Side-chain choices in a minibinder against a DUF222 protein

A surface rich in charged and polar groups poses a chemical problem: a binder that covers it displaces water and must supply new partners for the groups it buries. The site considered here, on a DUF222 domain-containing protein from Thermomonosporaceae, combines arginine-rich helices, an exposed strand backbone and scattered nonpolar patches. All structures and binding outcomes below are computed predictions, not laboratory measurements.

Target sequence: MDVSDVAAELVRRRDLDQQARRNAAGGRWSEREREHTGQVDADNTRWLTGLVAEHGWPRADRVGAAAAHAAWLIAQHADAAPAQQRRFLTLMRQAAADGQARPADLAYLEDRCRRNSGRPQLYGTQLATTDDGDLVPAPLEEPERVDDRRAAVGLSPLADYLKAVREHNQ

Starting binder sequence: GEPSPAARALRFELEWEVQNLIEYIFEVLEEAAATESPERRRELEELSREVQEAFLEFLEVPRAVIAEARREMQ

The predicted pose of the binder on its target:
Amino acid sequence: MDVSDVAAELVRRRDLDQQARRNAAGGRWSEREREHTGQVDADNTRWLTGLVAEHGWPRADRVGAAAAHAAWLIAQHADAAPAQQRRFLTLMRQAAADGQARPADLAYLEDRCRRNSGRPQLYGTQLATTDDGDLVPAPLEEPERVDDRRAAVGLSPLADYLKAVREHNQ
Amino acid sequence: GEPSPAARALRFELEWEVQNLIEYIFEVLEEAAATESPERRRELEELSREVQEAFLEFLEVPRAVIAEARREMQ
């Protein structure tokens, strides 16, 4: 599969991911919609695993920025395979160091892998529900320094992120 | 007290679905900010509002599930 075919396939699979989430929202999160979303995620994870084993992490200078971002989204949703998700993180970290993946995307994947391992997150990108159903950041490592860490990867202050999320709770 | 294994599993699943939906909403808004087409931007902003409304309804499901899990612990 050449680079153009890889880029198109990444975007196609990103669209399947997003369509599944849109359909689940419209279907009120039925068991059927949740099962379908899981199948899409699992298939995307298997496909990306094979791709990176053969060609390495999709770099923006090879596949384009949109397809590179799509690769990140597939990895972000590889929650059913946490060990493989951590391998994606390792590979993506090198691409980001080379300027070939977005630092903000990498920060999201780092936090997701930490959350799936029960470790405190670094950037506050992952939320948990309280017993009252409110959204708060999942546990943070050194929370007083979170905005320094966020700024280093191009993310806005945590309070701004939470404000955007919480406008949907009112 | 601890909720039942079934309640814990459902709570875990719903938290990930909430996070995935938040990420979906922000993907849509990022595309809206990047597009040069005013018509496409309006379409994406309307899509974002539609999904955000469904998201608010989805948040009510976890509250009900959490409350039921807490009663099982008592």

The 74-residue binder meets the target with two helices. Each variant is made from, and compared with, the best design so far, called the incumbent.

1. E27V changes a glutamate in binder helix 1 that lies against target H69 and hydrogen-bonds to it. Modelled with the target, the variant is seemingly a weaker binder. Its placement is too uncertain to assign contacts. Valine cannot make the hydrogen bond and suits a helix less well, either of which may contribute. The starting design remains the incumbent.

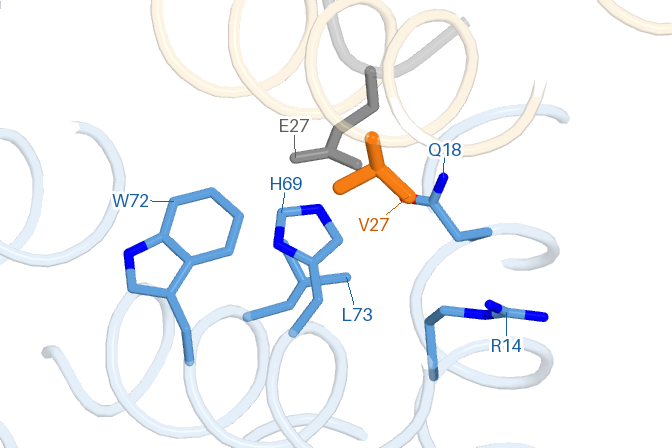
E27V near target Q18, H69 and W72, with the old side chain gray, the new one orange and target residues blue. Throughout, dashed lines are the polar contacts of just the one model drawn; some don't hold up in repeat predictions, and the text doesn't count them.

2. W16L replaces a helix 1 tryptophan resting against target D79, R115 and N116. With this change, the complex is predicted to form far more readily. Leucine keeps the D79 contact, while binder R11 gains hydrogen bonds to target T129 and the T130 backbone, and binder F12 reaches target R115. The salt bridge from binder E13 to target R34 is lost. The smaller side chain probably lets this stretch of helix settle better against the target. The variant becomes the incumbent.

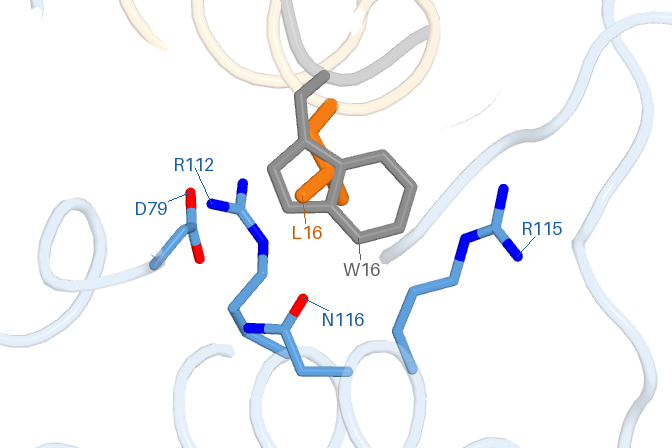
W16L among target D79, R112, R115 and N116.

3. F12V/Q19I/E23A alters helix 1. Binder F12 touches target R115, and binder Q19 hydrogen-bonds to the backbone of target T125 and L127. Binder E23 bonds to target Q76 and H77 and pairs with R112. The predicted verdict is a large loss. No reliable arrangement of the complex emerges. Removing the polar groups at positions 19 and 23 is a plausible cause, although the three effects cannot be separated. None of the changes is kept.

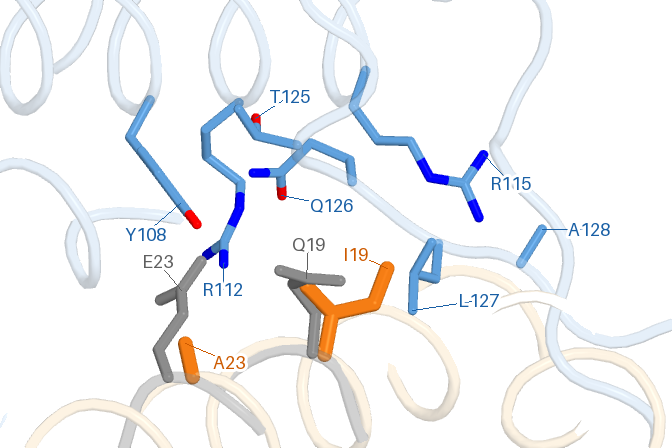
Q19I and E23A, laid onto the earlier design's pose, near target Y108, R112, T125 and L127.

4. R70K changes an arginine near the end of helix 2 that forms a salt bridge with target D131. The model indicates essentially unaltered binding. Lysine only grazes D131, while binder I66 comes into contact with it. The bridge apparently contributes little, as is common for ion pairs at an interface's edge. The incumbent stands.

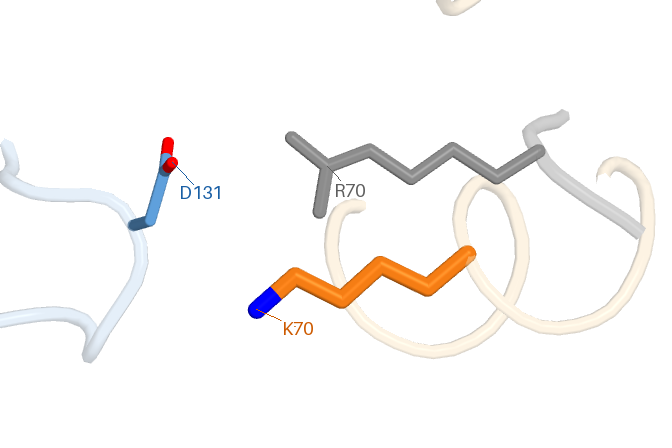
R70K beside target D131.

5. L56R replaces a helix 2 leucine that contacts target N169. In the modelled complex, the variant seems about the same as a binder. Arginine retains that contact and extends to target Q170, hydrogen-bonding to its backbone, while binder E23 loses its bond to target H77. The new bond may only repay the cost of ordering a flexible, well-hydrated side chain. The incumbent is unchanged.

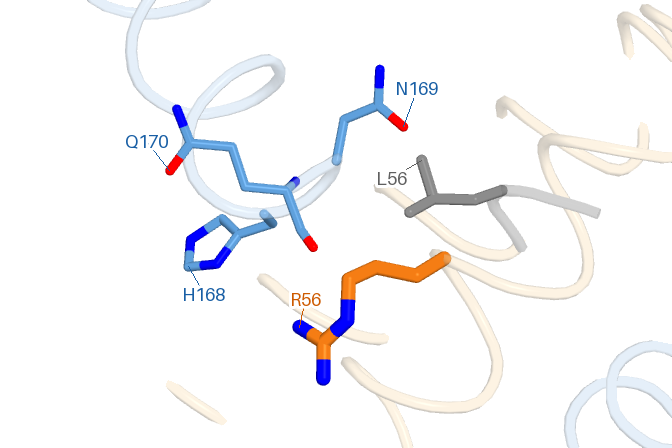
L56R beside target H168, N169 and Q170.

6. F12R/F55S/F58Q removes three aromatic rings from the binder: F12 meets target R115, F55 meets target L135 and N169, and F58 meets target W29 and R34. With these changes, the complex is expected to form less readily. The new arginine scarcely reaches target R115 and N116, the serine hydrogen-bonds to N169 but leaves L135, and the glutamine retains only W29. Lost nonpolar contact and a positive charge near R115 could both contribute. The variant is set aside.

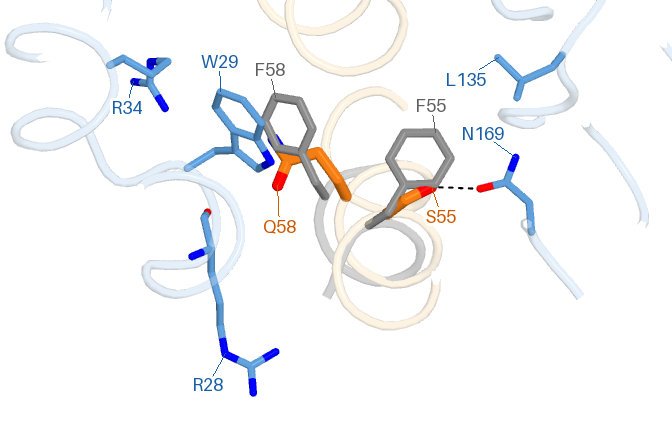
F58Q and F55S with target W29, R34, L135 and N169.

7. E27D/L56R/R70K changes the glutamate bonded to target H69, the leucine against target N169 and the arginine paired with target D131. The computed verdict is a gain. Aspartate preserves the H69 hydrogen bond, and binder R56 bonds to the backbone of target Q170. Binder K70 bonds to the backbone of target D131 and pairs with D132. Elsewhere, binder E13 and E17 gain salt bridges to target R34 and R21, respectively, while binder E23 loses its bridge to target R112 and its bond to H77. Since L56R and R70K are each neutral alone, the benefit may come from the shorter acid or from the combination. All three enter the new incumbent.

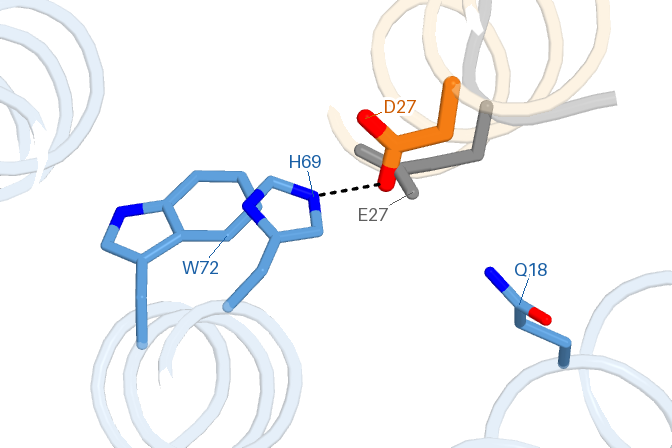
E27D near target Q18, H69 and W72.

8. F58M replaces a helix 2 ring that now rests against target A25 and W29. Predicted binding is about the same. Methionine keeps W29 but leaves A25, and binder F55 and L59 gain contact with target L135. A flexible nonpolar chain appears to be an adequate substitute for the ring here. The incumbent retains F58.

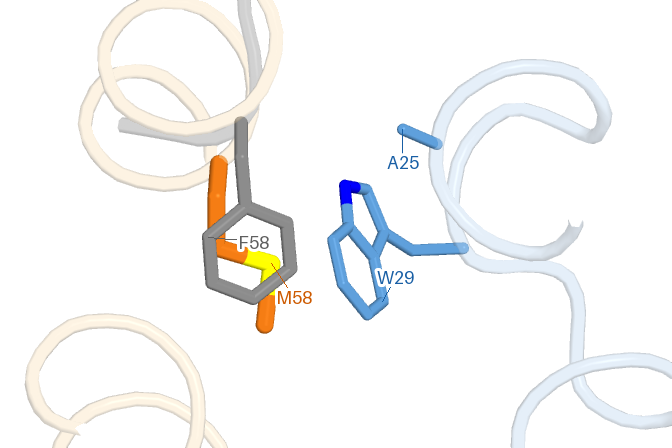
F58M beside target A25 and W29.

9. F12W/E17R/I66V involves both helices. Binder F12 contacts target R115, and binder I66 contacts target D131. Binder E17 pairs with target R21 and touches W29, though it also lies near the like-charged D41. The modelled variant is seemingly a much weaker binder. Tryptophan shifts to target N116, and valine makes only glancing contact. The new arginine loses the R21 bridge and lies against target W29 and R34. Exchanging an ion pair for repulsion from R34 is a likely cost, but it is not tested alone. The incumbent stands.

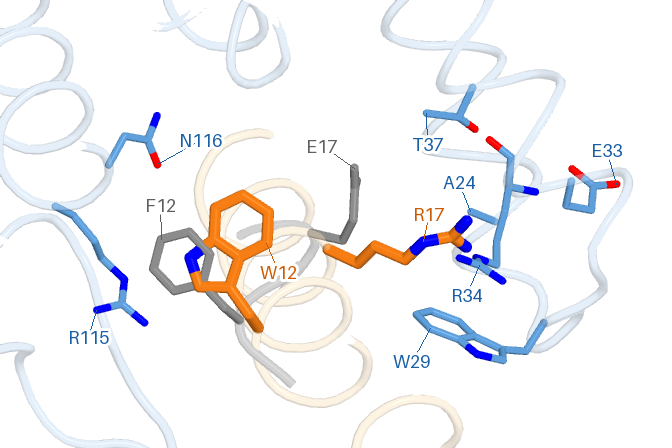
E17R and F12W with target W29, R34, R115 and N116.

10. Q19H changes the helix 1 glutamine that hydrogen-bonds to the backbone of target T125 and L127 and to target Y161. The resulting complex is predicted to form far less readily. Histidine keeps the T125 and Y161 bonds and touches target Y108, but loses the bond to L127. Glutamine's amide can donate and accept hydrogen bonds in a geometry suited to an exposed backbone, and the rigid ring probably cannot reproduce this. Q19 is retained.

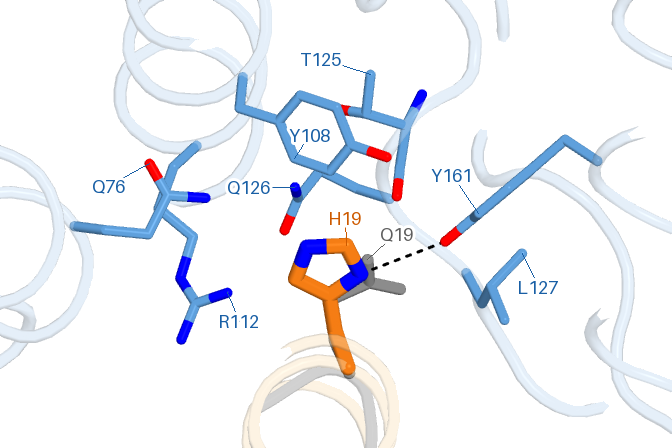
Q19H among target Y108, T125, Q126, L127 and Y161.

11. F55W enlarges a helix 2 ring lying against target H168 and N169. The verdict from the prediction is a loss. Tryptophan keeps both contacts and adds target L135 and V165, but binder F58, L59 and V61 lose contact with target A25, N169 and R28, respectively. The bulkier ring may displace the helix, so that extra contact at one position comes at its neighbours' expense. The change is not kept.

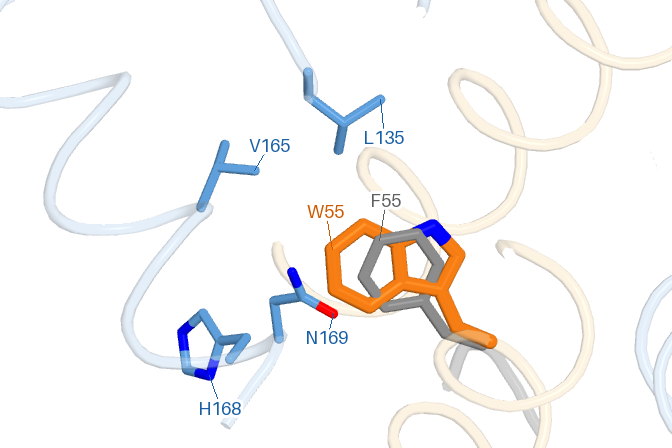
F55W among target L135, V165, H168 and N169.

12. E17Q/N20G/E23K alters a polar stripe along helix 1. Binder E17 pairs with target R21, binder N20 hydrogen-bonds to target H77 and R112, and binder E23 bonds to target Q76 and Q126. The model indicates severely impaired binding. Glutamine still hydrogen-bonds to R21, but glycine hardly meets H77, and lysine lies against target W72 without the former bonds. Lost hydrogen bonds, added positive charge near target arginines and glycine's tendency to loosen a helix may all contribute. The incumbent is unchanged.

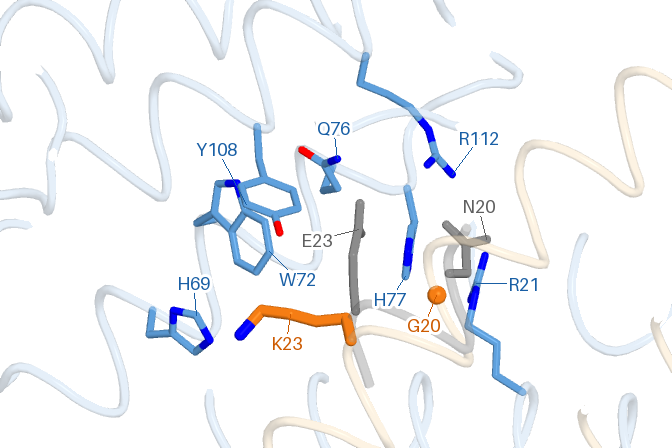
E23K and N20G with target R21, W72, Q76, H77 and R112.

13. E17D/I22R/D27L changes three helix 1 residues: the glutamate paired with target R21, an isoleucine against target V165 and the aspartate bonded to target H69. In its modelled complex, this variant appears to be a far weaker binder. Binder D17 touches target W29 but loses the bridge, and binder L27 meets target H69 and W72 without a hydrogen bond. The new arginine lies among target L127, L135 and V165. Placing a charge in these nonpolar surroundings is probably costly, though the lost polar links could matter as much. The variant is set aside.

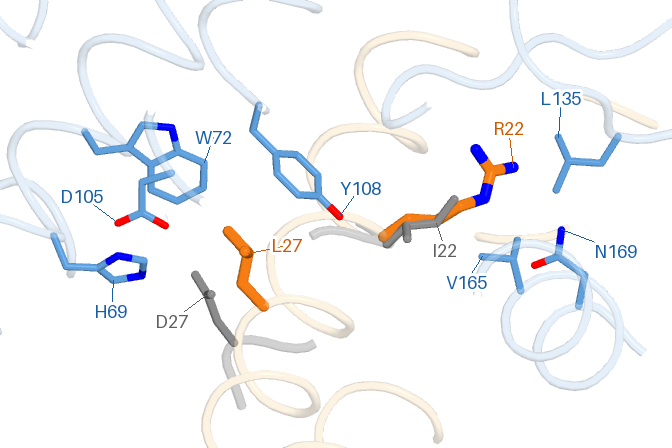
I22R and D27L with target H69, W72, L135 and V165.

14. E15H replaces a helix 1 glutamate that pairs with target R115 and hydrogen-bonds to both the side chain and backbone of target T129. With this change, the complex is expected to form less readily. Histidine keeps the side-chain bond but loses the backbone bond and the salt bridge, and binder R11 also loses a bond to T129. A mostly neutral ring apparently cannot serve all the partners of a carboxylate. E15 stays.

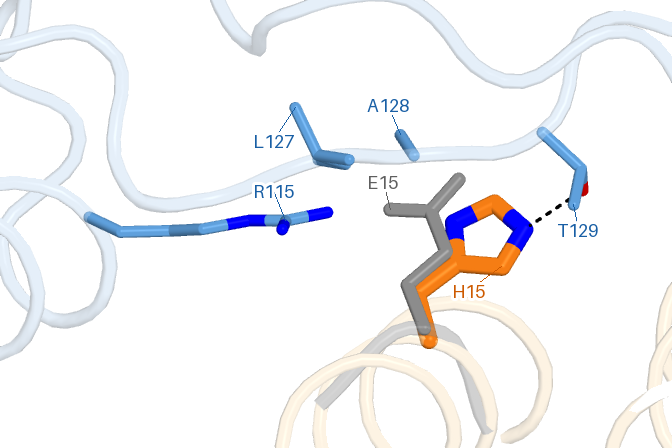
E15H near target R115, A128 and T129.

15. A54T/R56M/I66V alters helix 2. Binder A54 touches target A25, binder R56 meets target N169 and bonds to the Q170 backbone, and binder I66 touches target D131. The predicted verdict is a loss. Threonine keeps A25, methionine keeps only N169, and valine draws back from D131, whose backbone bond to binder K70 also disappears. Thinner contact with the target's loops may be responsible, but no single change can be blamed. The incumbent stands.

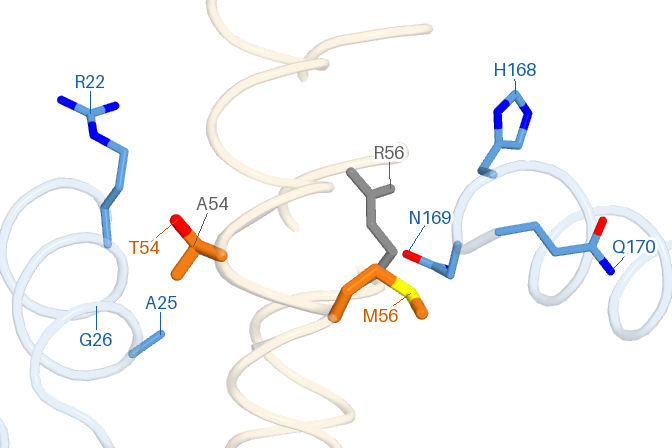
R56M and A54T with target A25, H168, N169 and Q170.

The best design overall is variant 7, which carries W16L/E27D/L56R/R70K. Its interface is modelled with confidence, and it is predicted to bind far better than the starting design.

Final binder sequence: GEPSPAARALRFELELEVQNLIEYIFDVLEEAAATESPERRRELEELSREVQEAFREFLEVPRAVIAEAKREMQ

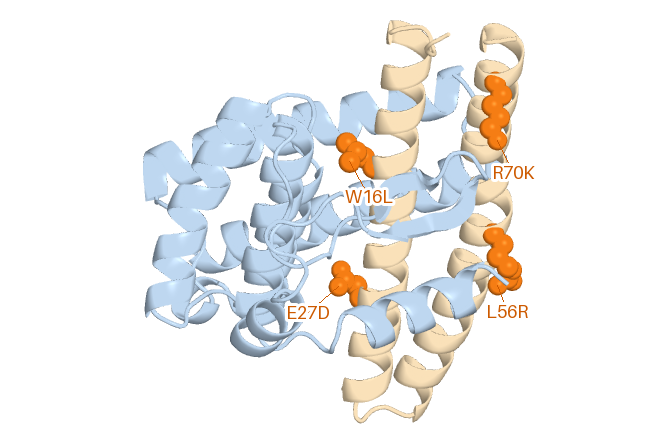
The final complex, with the target pale blue, the binder pale orange and the side chains that differ from the start as orange spheres.

Against this target, the predictions favor closely matched polar groups along binder helix 1. The clearest cases are glutamine at 19, bonding to the backbone of target T125 and L127, and glutamate at 15, linking target R115 and T129. Histidine is a poor substitute for either. Position 16 does much better with leucine than with tryptophan, and position 27 favors an acid that can bond to target H69. Combined changes suggest, less directly, keeping binder E17, N20 and E23 for their polar partners and a nonpolar residue at 22 against target V165.

On binder helix 2, the predictions favor phenylalanine at 55 and accept either phenylalanine or methionine at 58. Binder R56 and K70 belong to the best combination, although neither helps alone. The features to avoid are oversized rings at 16 and 55, nonpolar replacements for the hydrogen-bonding groups of helix 1 and, probably, new positive charges facing the target's arginines or its nonpolar patch.